The binder, a nanobody, covers a mostly helical surface on a response regulator receiver protein from Aureimonas sp. AU4. This surface combines nonpolar side chains with serines and acidic residues.

Target sequence: MTTNDVLKNAADSPIAGKRVLIAEDDFYIAADLAYAFEREGAVVVGPLSTLAEGVAAASSGNPLDGAVLDINLFGERTYPLVDMLRERGVPCVLATGYGRSAIPILYQHIPHHQKPFDSQAVIASLFG

Starting nanobody: EVQLVESGGGLVQAGGSLRLSCVASGITFSMKNVAWYRQPPGNERDWVATILDDFTVYADSVKGRFTVSRDNAKNTLYLQMNSLEPEDTATYYCWDVKTQIWGQGTLVTVSS

Predicted complex (target, then binder):
Amino acid sequence: MTTNDVLKNAADSPIAGKRVLIAEDDFYIAADLAYAFEREGAVVVGPLSTLAEGVAAASSGNPLDGAVLDINLFGERTYPLVDMLRERGVPCVLATGYGRSAIPILYQHIPHHQKPFDSQAVIASLFG
Amino acid sequence: EVQLVESGGGLVQAGGSLRLSCVASGITFSMKNVAWYRQPPGNERDWVATILDDFTVYADSVKGRFTVSRDNAKNTLYLQMNSLEPEDTATYYCWDVKTQIWGQGTLVTVSS
């Protein structure tokens, strides 16, 4: 596959050039998500493993087009980060080990992917 | 149009304290989501703290020394800086999450 073929496929992707925050504390899951987004031409902010890192990135003034968030990062709930990103107008999806019934009603309208999940499905729900 | 104006900077000796203010003009803060940043001389802008309604997150370098508070009646956000160190020398900015507007900055110089 030539460089031109890669650029053509990335330009056809709905996420080519998009900046995506990934907040996930499991190293392998974070790496798999980052790889999947990057293959589609996205720029990954992170992966970040703590709530403080996520808030710092979301507070940066740098553009964000989407975010993939675990509900829990080393014991800290990420809902404050979700609220912040939504106020900025940044689309979010939850990619977590928690089932739908464990998600507070206020956040149940956010697309949710329970682990184990397919990273392509996460991409599609964020930008599709 | 919304403008953010920081004030309260100045020269202070190590171990000292300063309180910075960030005042919104043009329209009342209806959102409670503001960040403090600082830019040390010749360096990139560093995140300091973010207040999200009643929840505040601090950078590790300032935890326990800096405190953010808000006075909605005065449209003012405060950064109380205690136990200042020379490494805290920087221009301090506030940034509104919703509008993404930066203030003009206020210089803090911490001498040995």
């Amino acid at each position: 596959m030539t460089t031109n073929d890669v650029l053509k496929n990335a330009a056809d992707s709905p996420i080519a050039g998009k900046r995506v925050l990934i907040a996930e504390d499991d190293f392998y899951i974070a790496a798999d998500l980052a790889y999947a987004f990057e293959r589609e031409g996205a720029v990954v902010v992170g992966p970040l493993s703590t709530l403080a890192e996520g808030v710092a990135a979301a507070s940066s003034g740098n553009p964000l087009d989407g975010a993939v968030l675990d509900i829990n990062l080393f014991g800290e709930r990420t809902y404050p980060l979700v609220d912040m990103l939504r106020e900025r107008g940044v689309p979010c999806v939850l990619a977590t080990g928690y089932g739908r019934s464990a998600i507070p009603i206020l956040y149940q309208h956010i697309p949710h992917h329970q682990k184990p999940f397919d990273s392509q499905a996460v991409i599609a729900s964020l930008f599709g | 149009e919304v403008q953010l104006v920081e004030s309260g900077g100045g020269l202070v000796q190590a171990g000292g304290s300063l309180r910075l203010s960030c005042v919104a003009s043009g329209i009342t803060f209806s959102m409670k989501n503001v960040a403090w940043y600082r830019q040390p001389p010749g360096n990139e802008r560093d995140w300091v703290a973010t207040i999200l309604d009643d929840f505040t997150v601090y950078a590790d370098s300032v935890k326990g020394r800096f405190t953010v508070s808000r006075d909605n009646a005065k449209n003012t956000l405060y950064l109380q800086m205690n136990s200042l160190e020379p490494e805290d020398t920087a221009t301090y900015y506030c940034w509104d999450v919703k509008t993404q507007i930066w203030g003009q900055g206020t210089l803090v110089t911490v001498s040995s």

All structures and changes in binding described here are computed, not measured. Residues are numbered sequentially along each chain, without an antibody numbering scheme. Mutations are always in the binder, and each variant is made from the parent, the best design so far.

## Variant 1

Valine 34, in CDR1, has no steady contact with the target. What follows from mutating valine 34 to methionine?

Prediction: Computed binding goes up, and Met34 is kept. It makes no steady contact either, but the binder shifts: its Trp47 gains target Ser59 and its Leu52 gains target Val55, while its Asn33 and Tyr37 lose some contacts. The benefit is probably indirect.

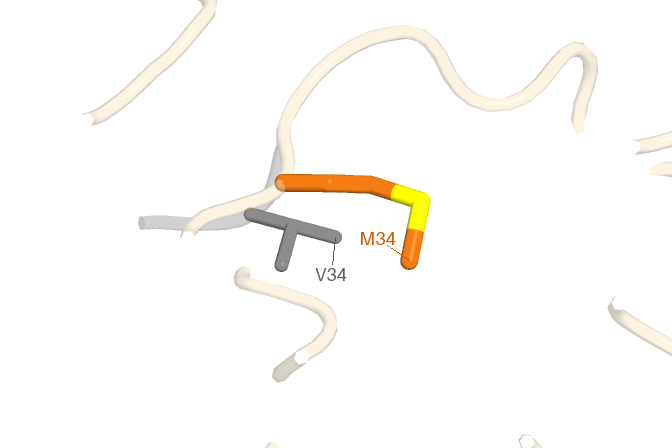
Valine 34 to methionine, with the old side chain gray and the new one orange; target residues, blue in close-ups, are too distant to appear here. Throughout, dashed lines are the polar contacts of just the one model drawn; the text goes by what most predictions agree on, which may be fewer bonds.

## Variant 2

Leucine 52, in CDR2, rests against target Val55, Pro80 and Met84. How does leucine 52 to phenylalanine fare?

Prediction: The calculation disfavors it and finds no reliable binding arrangement. The rigid ring may not fit the way this parent sits on the target.

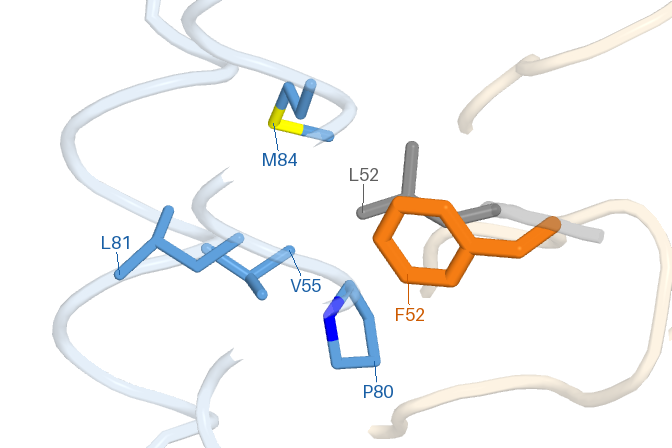
Leucine 52 to phenylalanine, beside target Val55, Pro80, Leu81 and Met84.

## Variant 3

In CDR2, threonine 50 touches target Val55 and Met84 and hydrogen-bonds to Ser59, while valine 57 touches target Ala52 and Val55. What comes of threonine 50 to tryptophan with valine 57 to methionine?

Prediction: Computed binding drops sharply, and the binder's placement becomes uncertain. Crowding is plausible, though neither mutation can be blamed alone.

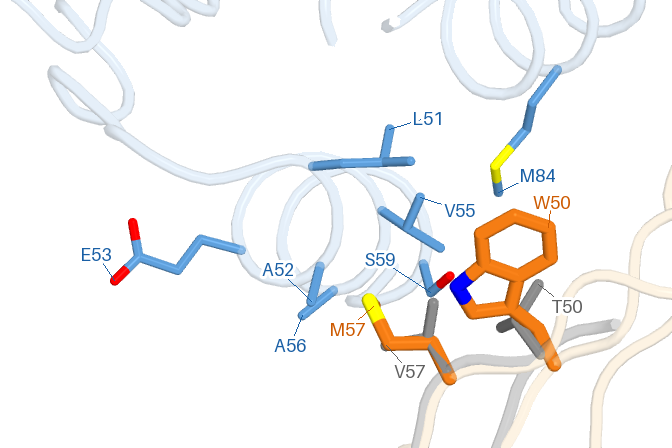
Threonine 50 to tryptophan and valine 57 to methionine, overlaid on the parent's pose near target Ala52, Val55 and Ser59.

## Variant 4

What about valine 57 to tryptophan alone, at the contact with target Ala52 and Val55?

Prediction: This is strongly disfavored, and no convincing complex emerges. There is probably too little room against the helix for tryptophan's double ring.

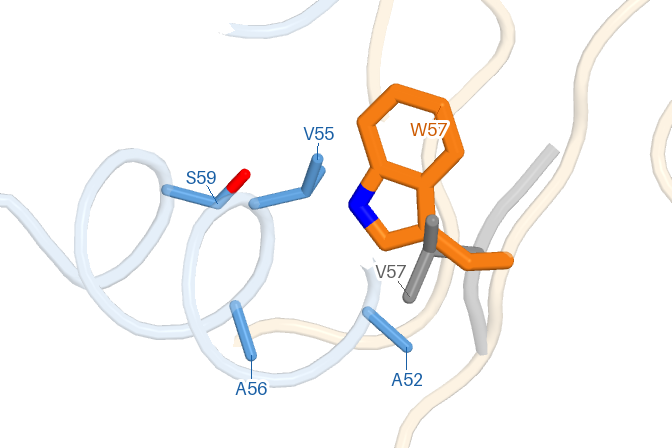
Valine 57 to tryptophan, overlaid on the parent's pose near target Ala52, Val55 and Ala56.

## Variant 5

Binder Leu52 lies on target Val55, Pro80 and Met84. What does leucine 52 to glutamine do?

Prediction: Computed binding falls steeply, leaving no dependable pose. A polar amide is likely a poor partner for these nonpolar side chains.

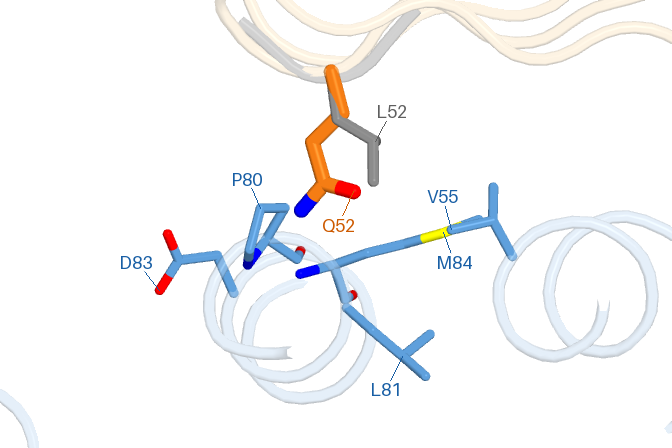
Leucine 52 to glutamine, overlaid on the parent's pose near target Val55, Pro80 and Met84.

## Variant 6

Binder Thr50 meets target Val55, Met84 and Ser59. How does threonine 50 to histidine compare?

Prediction: It is predicted to be deleterious, and the binder cannot be placed with confidence. Histidine can form hydrogen bonds, but its ring may be too large to reproduce threonine's bond to target Ser59.

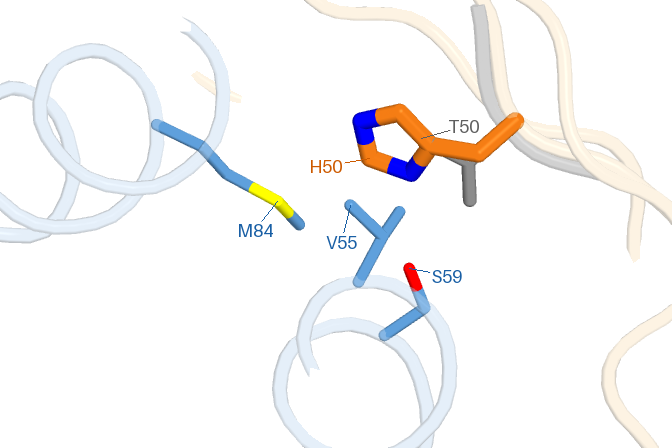
Threonine 50 to histidine, overlaid on the parent's pose near target Val55, Ser59 and Met84.

## Variant 7

Asparagine 33 in CDR1 hydrogen-bonds to target Glu87, and valine 97 in CDR3 touches target Met84. What happens with asparagine 33 to tyrosine plus valine 97 to aspartate?

Prediction: The pair is heavily disfavored, with no trustworthy pose. Tyrosine may disrupt the hydrogen bond, and aspartate brings charge to a nonpolar contact, but their effects cannot be separated.

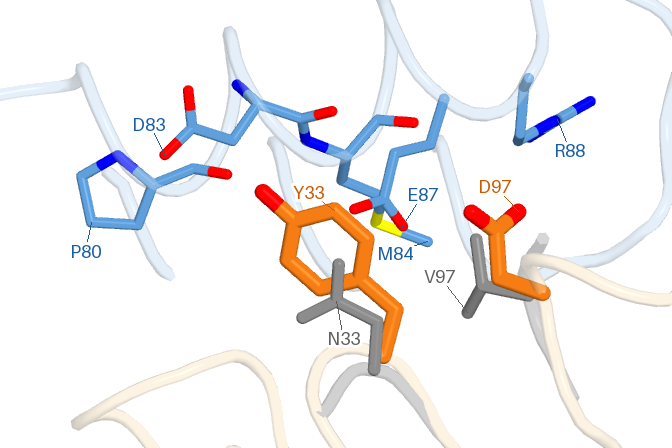
Asparagine 33 to tyrosine and valine 97 to aspartate, overlaid on the parent's pose near target Met84, Glu87 and Arg88.

## Variant 8

Asparagine 33 to glutamine lengthens the side chain that bonds to target Glu87 by one carbon. Which way does computed binding move?

Prediction: It goes down. Binder Gln33 bonds to target Asp83 instead, and binder Thr50 loses its bond to target Ser59. The longer reach seems to change partners at a cost elsewhere.

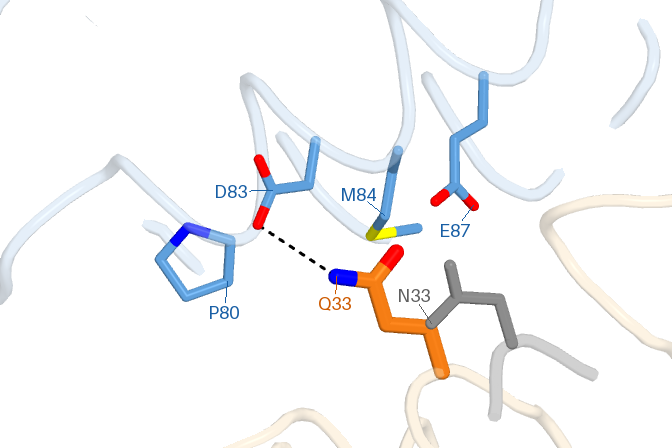
Asparagine 33 to glutamine, beside target Asp83 and Glu87.

## Variant 9

Binder Val57 sits against target Ala52 and Val55. What is the effect of valine 57 to alanine?

Prediction: It is predicted to be beneficial, and Ala57 joins Met34 in the parent. Alanine touches only target Val55, while binder Phe55 gains a contact with that same valine and binder Lys98 reaches target Glu87. A smaller side chain may let its neighbors settle closer, consistent with the result for tryptophan here.

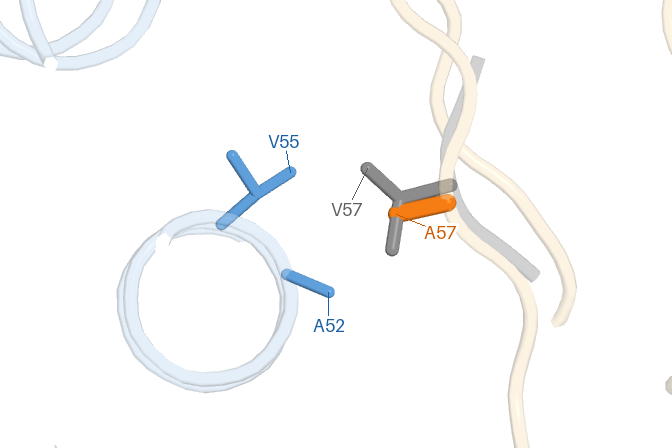
Valine 57 to alanine, beside target Ala52 and Val55.

## Variant 10

In this parent, Leu52 still contacts target Val55, Pro80 and Met84. How does leucine 52 to phenylalanine fare here?

Prediction: Computed binding rises sharply, and Phe52 is carried forward. The binder repositions, laying the ring against target Asp83, Met84 and Glu87. Binder Lys32 gains a salt bridge to target Glu87, binder Phe55 trades target Ala52 for Pro80, and framework residues Tyr37 and Trp47 lose contacts with target Ser59.

The same mutation is disfavored in variant 2, which differs only in having valine at position 57. Alanine there probably allows the shift that accommodates the ring, so a mutation's value can depend on its neighbors.

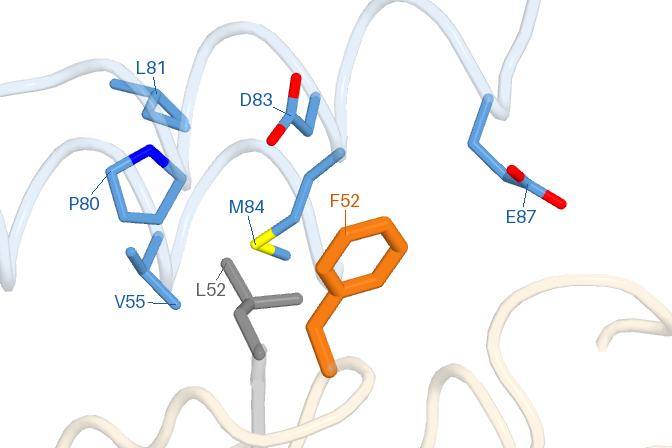
Leucine 52 to phenylalanine, beside target Pro80, Asp83, Met84 and Glu87.

## Variant 11

Binder Val97 now touches target Ser59. What does valine 97 to isoleucine bring?

Prediction: The calculation disfavors it. Isoleucine keeps that contact and adds none, while binder Lys32 loses its packing against target Glu87. The extra bulk may disturb the fit nearby.

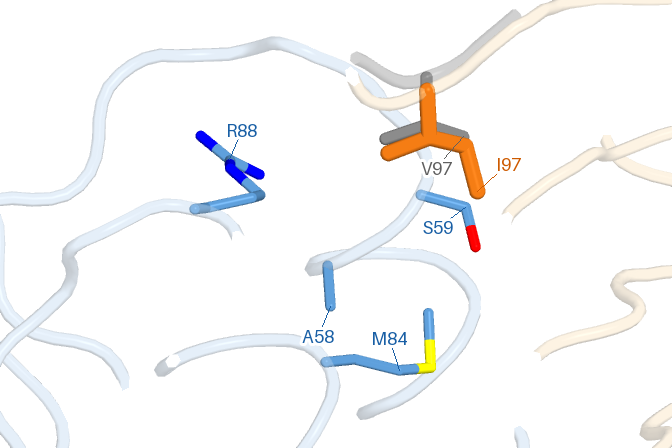
Valine 97 to isoleucine, beside target Ala58, Ser59, Met84 and Arg88.

## Variant 12

Binder Thr50 touches target Val55 and bonds to Ser59, and binder Phe52 covers target Asp83, Met84 and Glu87. What results from threonine 50 to serine with phenylalanine 52 to leucine?

Prediction: Computed binding goes far down, and no reliable pose is found. Undoing the gain of variant 10 could explain this, so the cost of serine itself is unknown.

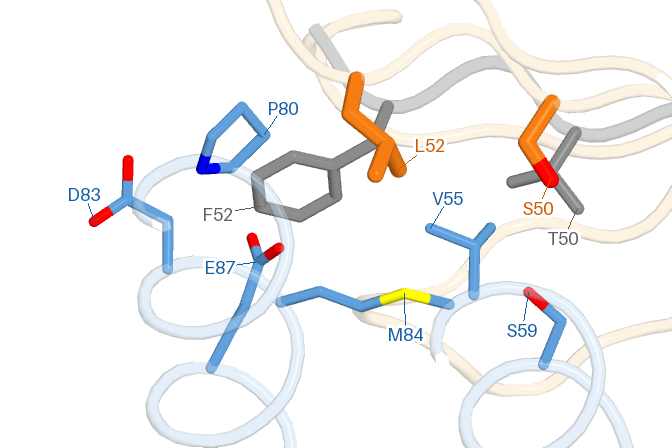
Threonine 50 to serine and phenylalanine 52 to leucine, beside target Val55, Ser59, Met84 and Glu87.

## Variant 13

Phenylalanine 55, in the binder's CDR2, nestles among target Leu51, Val55 and Pro80. How does phenylalanine 55 to tyrosine compare?

Prediction: It is predicted to be strongly deleterious. The ring keeps the same partners, and binder Tyr37 even regains a hydrogen bond to the backbone of target Ser59, so the contacts do not explain the result. One possibility is the cost of putting a hydroxyl in nonpolar surroundings.

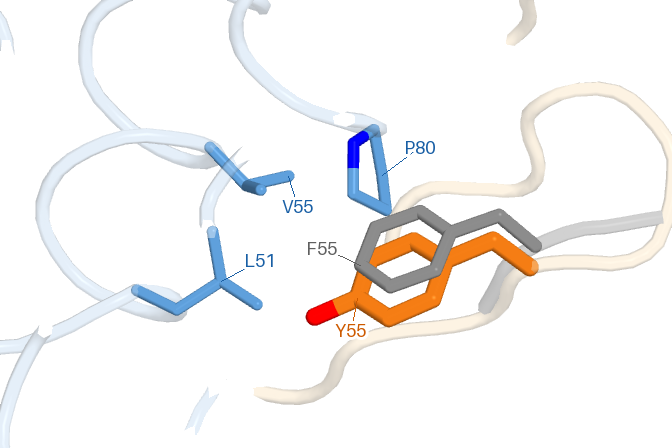
Phenylalanine 55 to tyrosine, beside target Leu51, Val55 and Pro80.

## Variant 14

Binder Thr50 contacts target Val55 and hydrogen-bonds to Ser59. What does threonine 50 to valine, a methyl in place of the hydroxyl, do?

Prediction: It is strongly disfavored, and the pose becomes uncertain. Since the two side chains have nearly the same shape, the missing hydrogen bond is the likely cause.

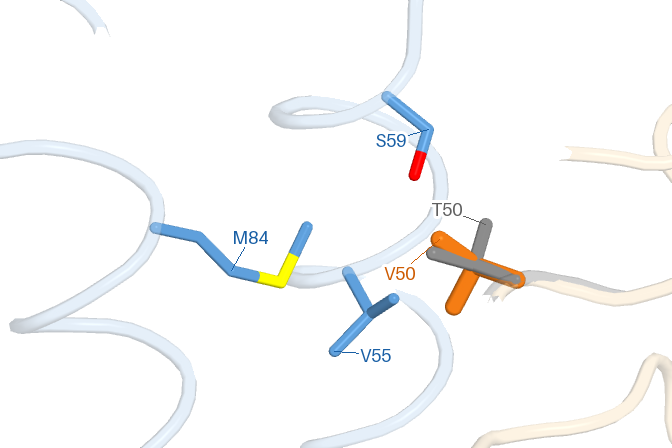
Threonine 50 to valine, overlaid on the parent's pose near target Val55, Ser59 and Met84.

## Variant 15

Binder Phe55 touches target Leu51, Val55 and Pro80, and binder Ala57 shares that valine. What about phenylalanine 55 to threonine with alanine 57 to valine?

Prediction: Computed binding drops steeply, with no credible complex. Losing the ring and restoring bulk at position 57 may both contribute.

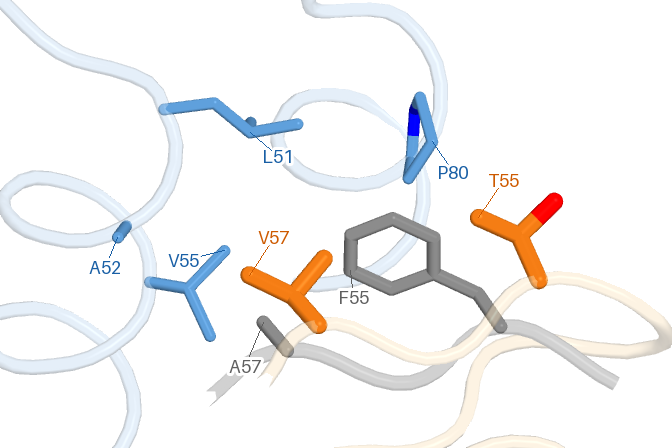
Phenylalanine 55 to threonine and alanine 57 to valine, beside target Leu51, Ala52, Val55 and Pro80.

## Variant 16

Neither Phe29 in CDR1 nor Thr99 in CDR3 has a lasting contact with the target. What follows from phenylalanine 29 to serine with threonine 99 to asparagine?

Prediction: The pair is favored by the calculation, and both are kept. Neither new residue steadily touches the target, so the contacts offer no explanation, and neither mutation can be credited alone.

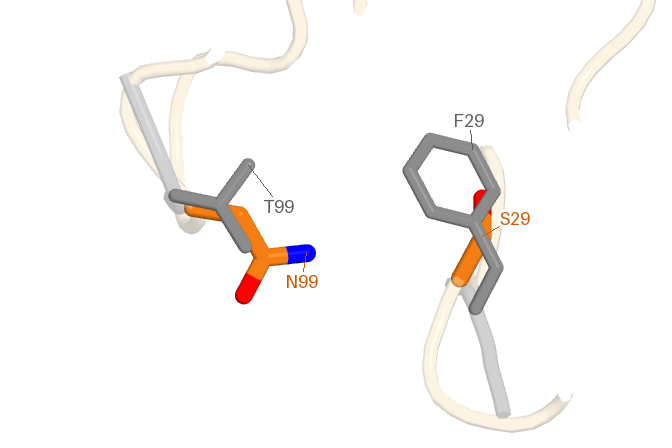
Phenylalanine 29 to serine and threonine 99 to asparagine, with no target residue near enough to draw.

## Variant 17

Binder Phe52 lies across target Asp83, Met84 and Glu87. How does phenylalanine 52 to asparagine fare?

Prediction: It is predicted to be highly deleterious, without a well-defined pose. Despite the acidic neighbors, this spot seems to need a broad nonpolar surface, in line with the earlier glutamine result.

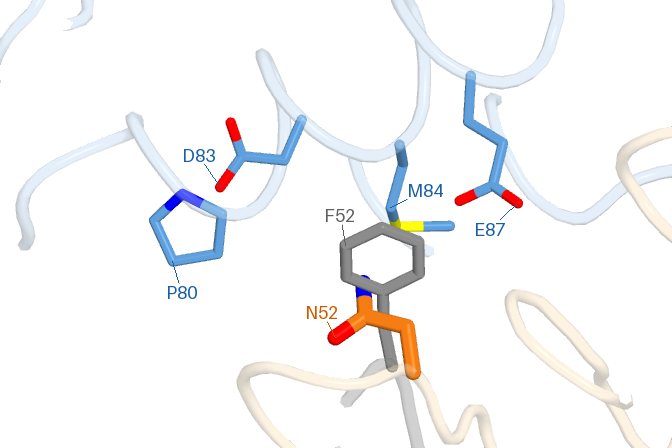
Phenylalanine 52 to asparagine, beside target Pro80, Asp83, Met84 and Glu87.

## What this target wants

The best design is variant 16, which carries Ser29, Met34, Phe52, Ala57 and Asn99 and is predicted to bind far better than the starting nanobody.

Final sequence: EVQLVESGGGLVQAGGSLRLSCVASGITSSMKNMAWYRQPPGNERDWVATIFDDFTAYADSVKGRFTVSRDNAKNTLYLQMNSLEPEDTATYYCWDVKNQIWGQGTLVTVSS

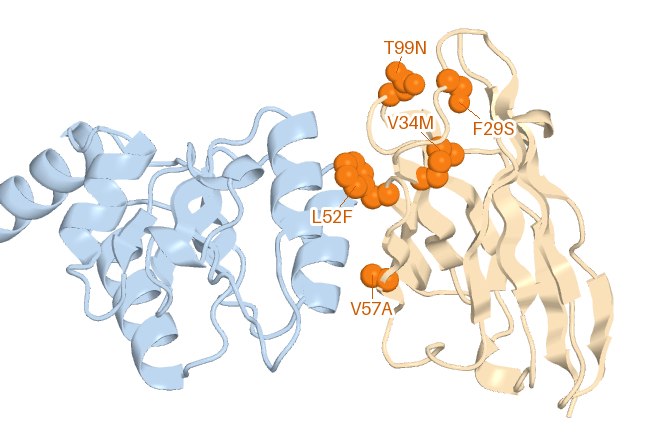
The whole final complex, with the target pale blue, the binder pale orange and side chains that differ from the start as orange spheres.

The predictions favor an interface centered on the binder's CDR2. Phe55 covers the nonpolar patch of target Leu51, Val55 and Pro80. Binder Thr50 supplies a compact side chain with a hydroxyl for target Ser59. Binder Phe52 spans target Asp83, Met84 and Glu87, and is favored when position 57 is a small alanine.

Around this core, binder Lys32 forms a salt bridge with target Glu87, and framework Trp47 lies on target Ala52, Val55 and Ala56. In CDR3, Trp95 hydrogen-bonds to the backbone of target Ser59, and Val97 rests against the same serine.

In the binder, the predictions argue against bulk at positions 50 and 57, removing the hydroxyl at 50, polar groups at 52 and 55, and longer side chains at 33 and 97. They also favor exploring positions outside the interface, and retrying a rejected mutation once a neighbor has changed.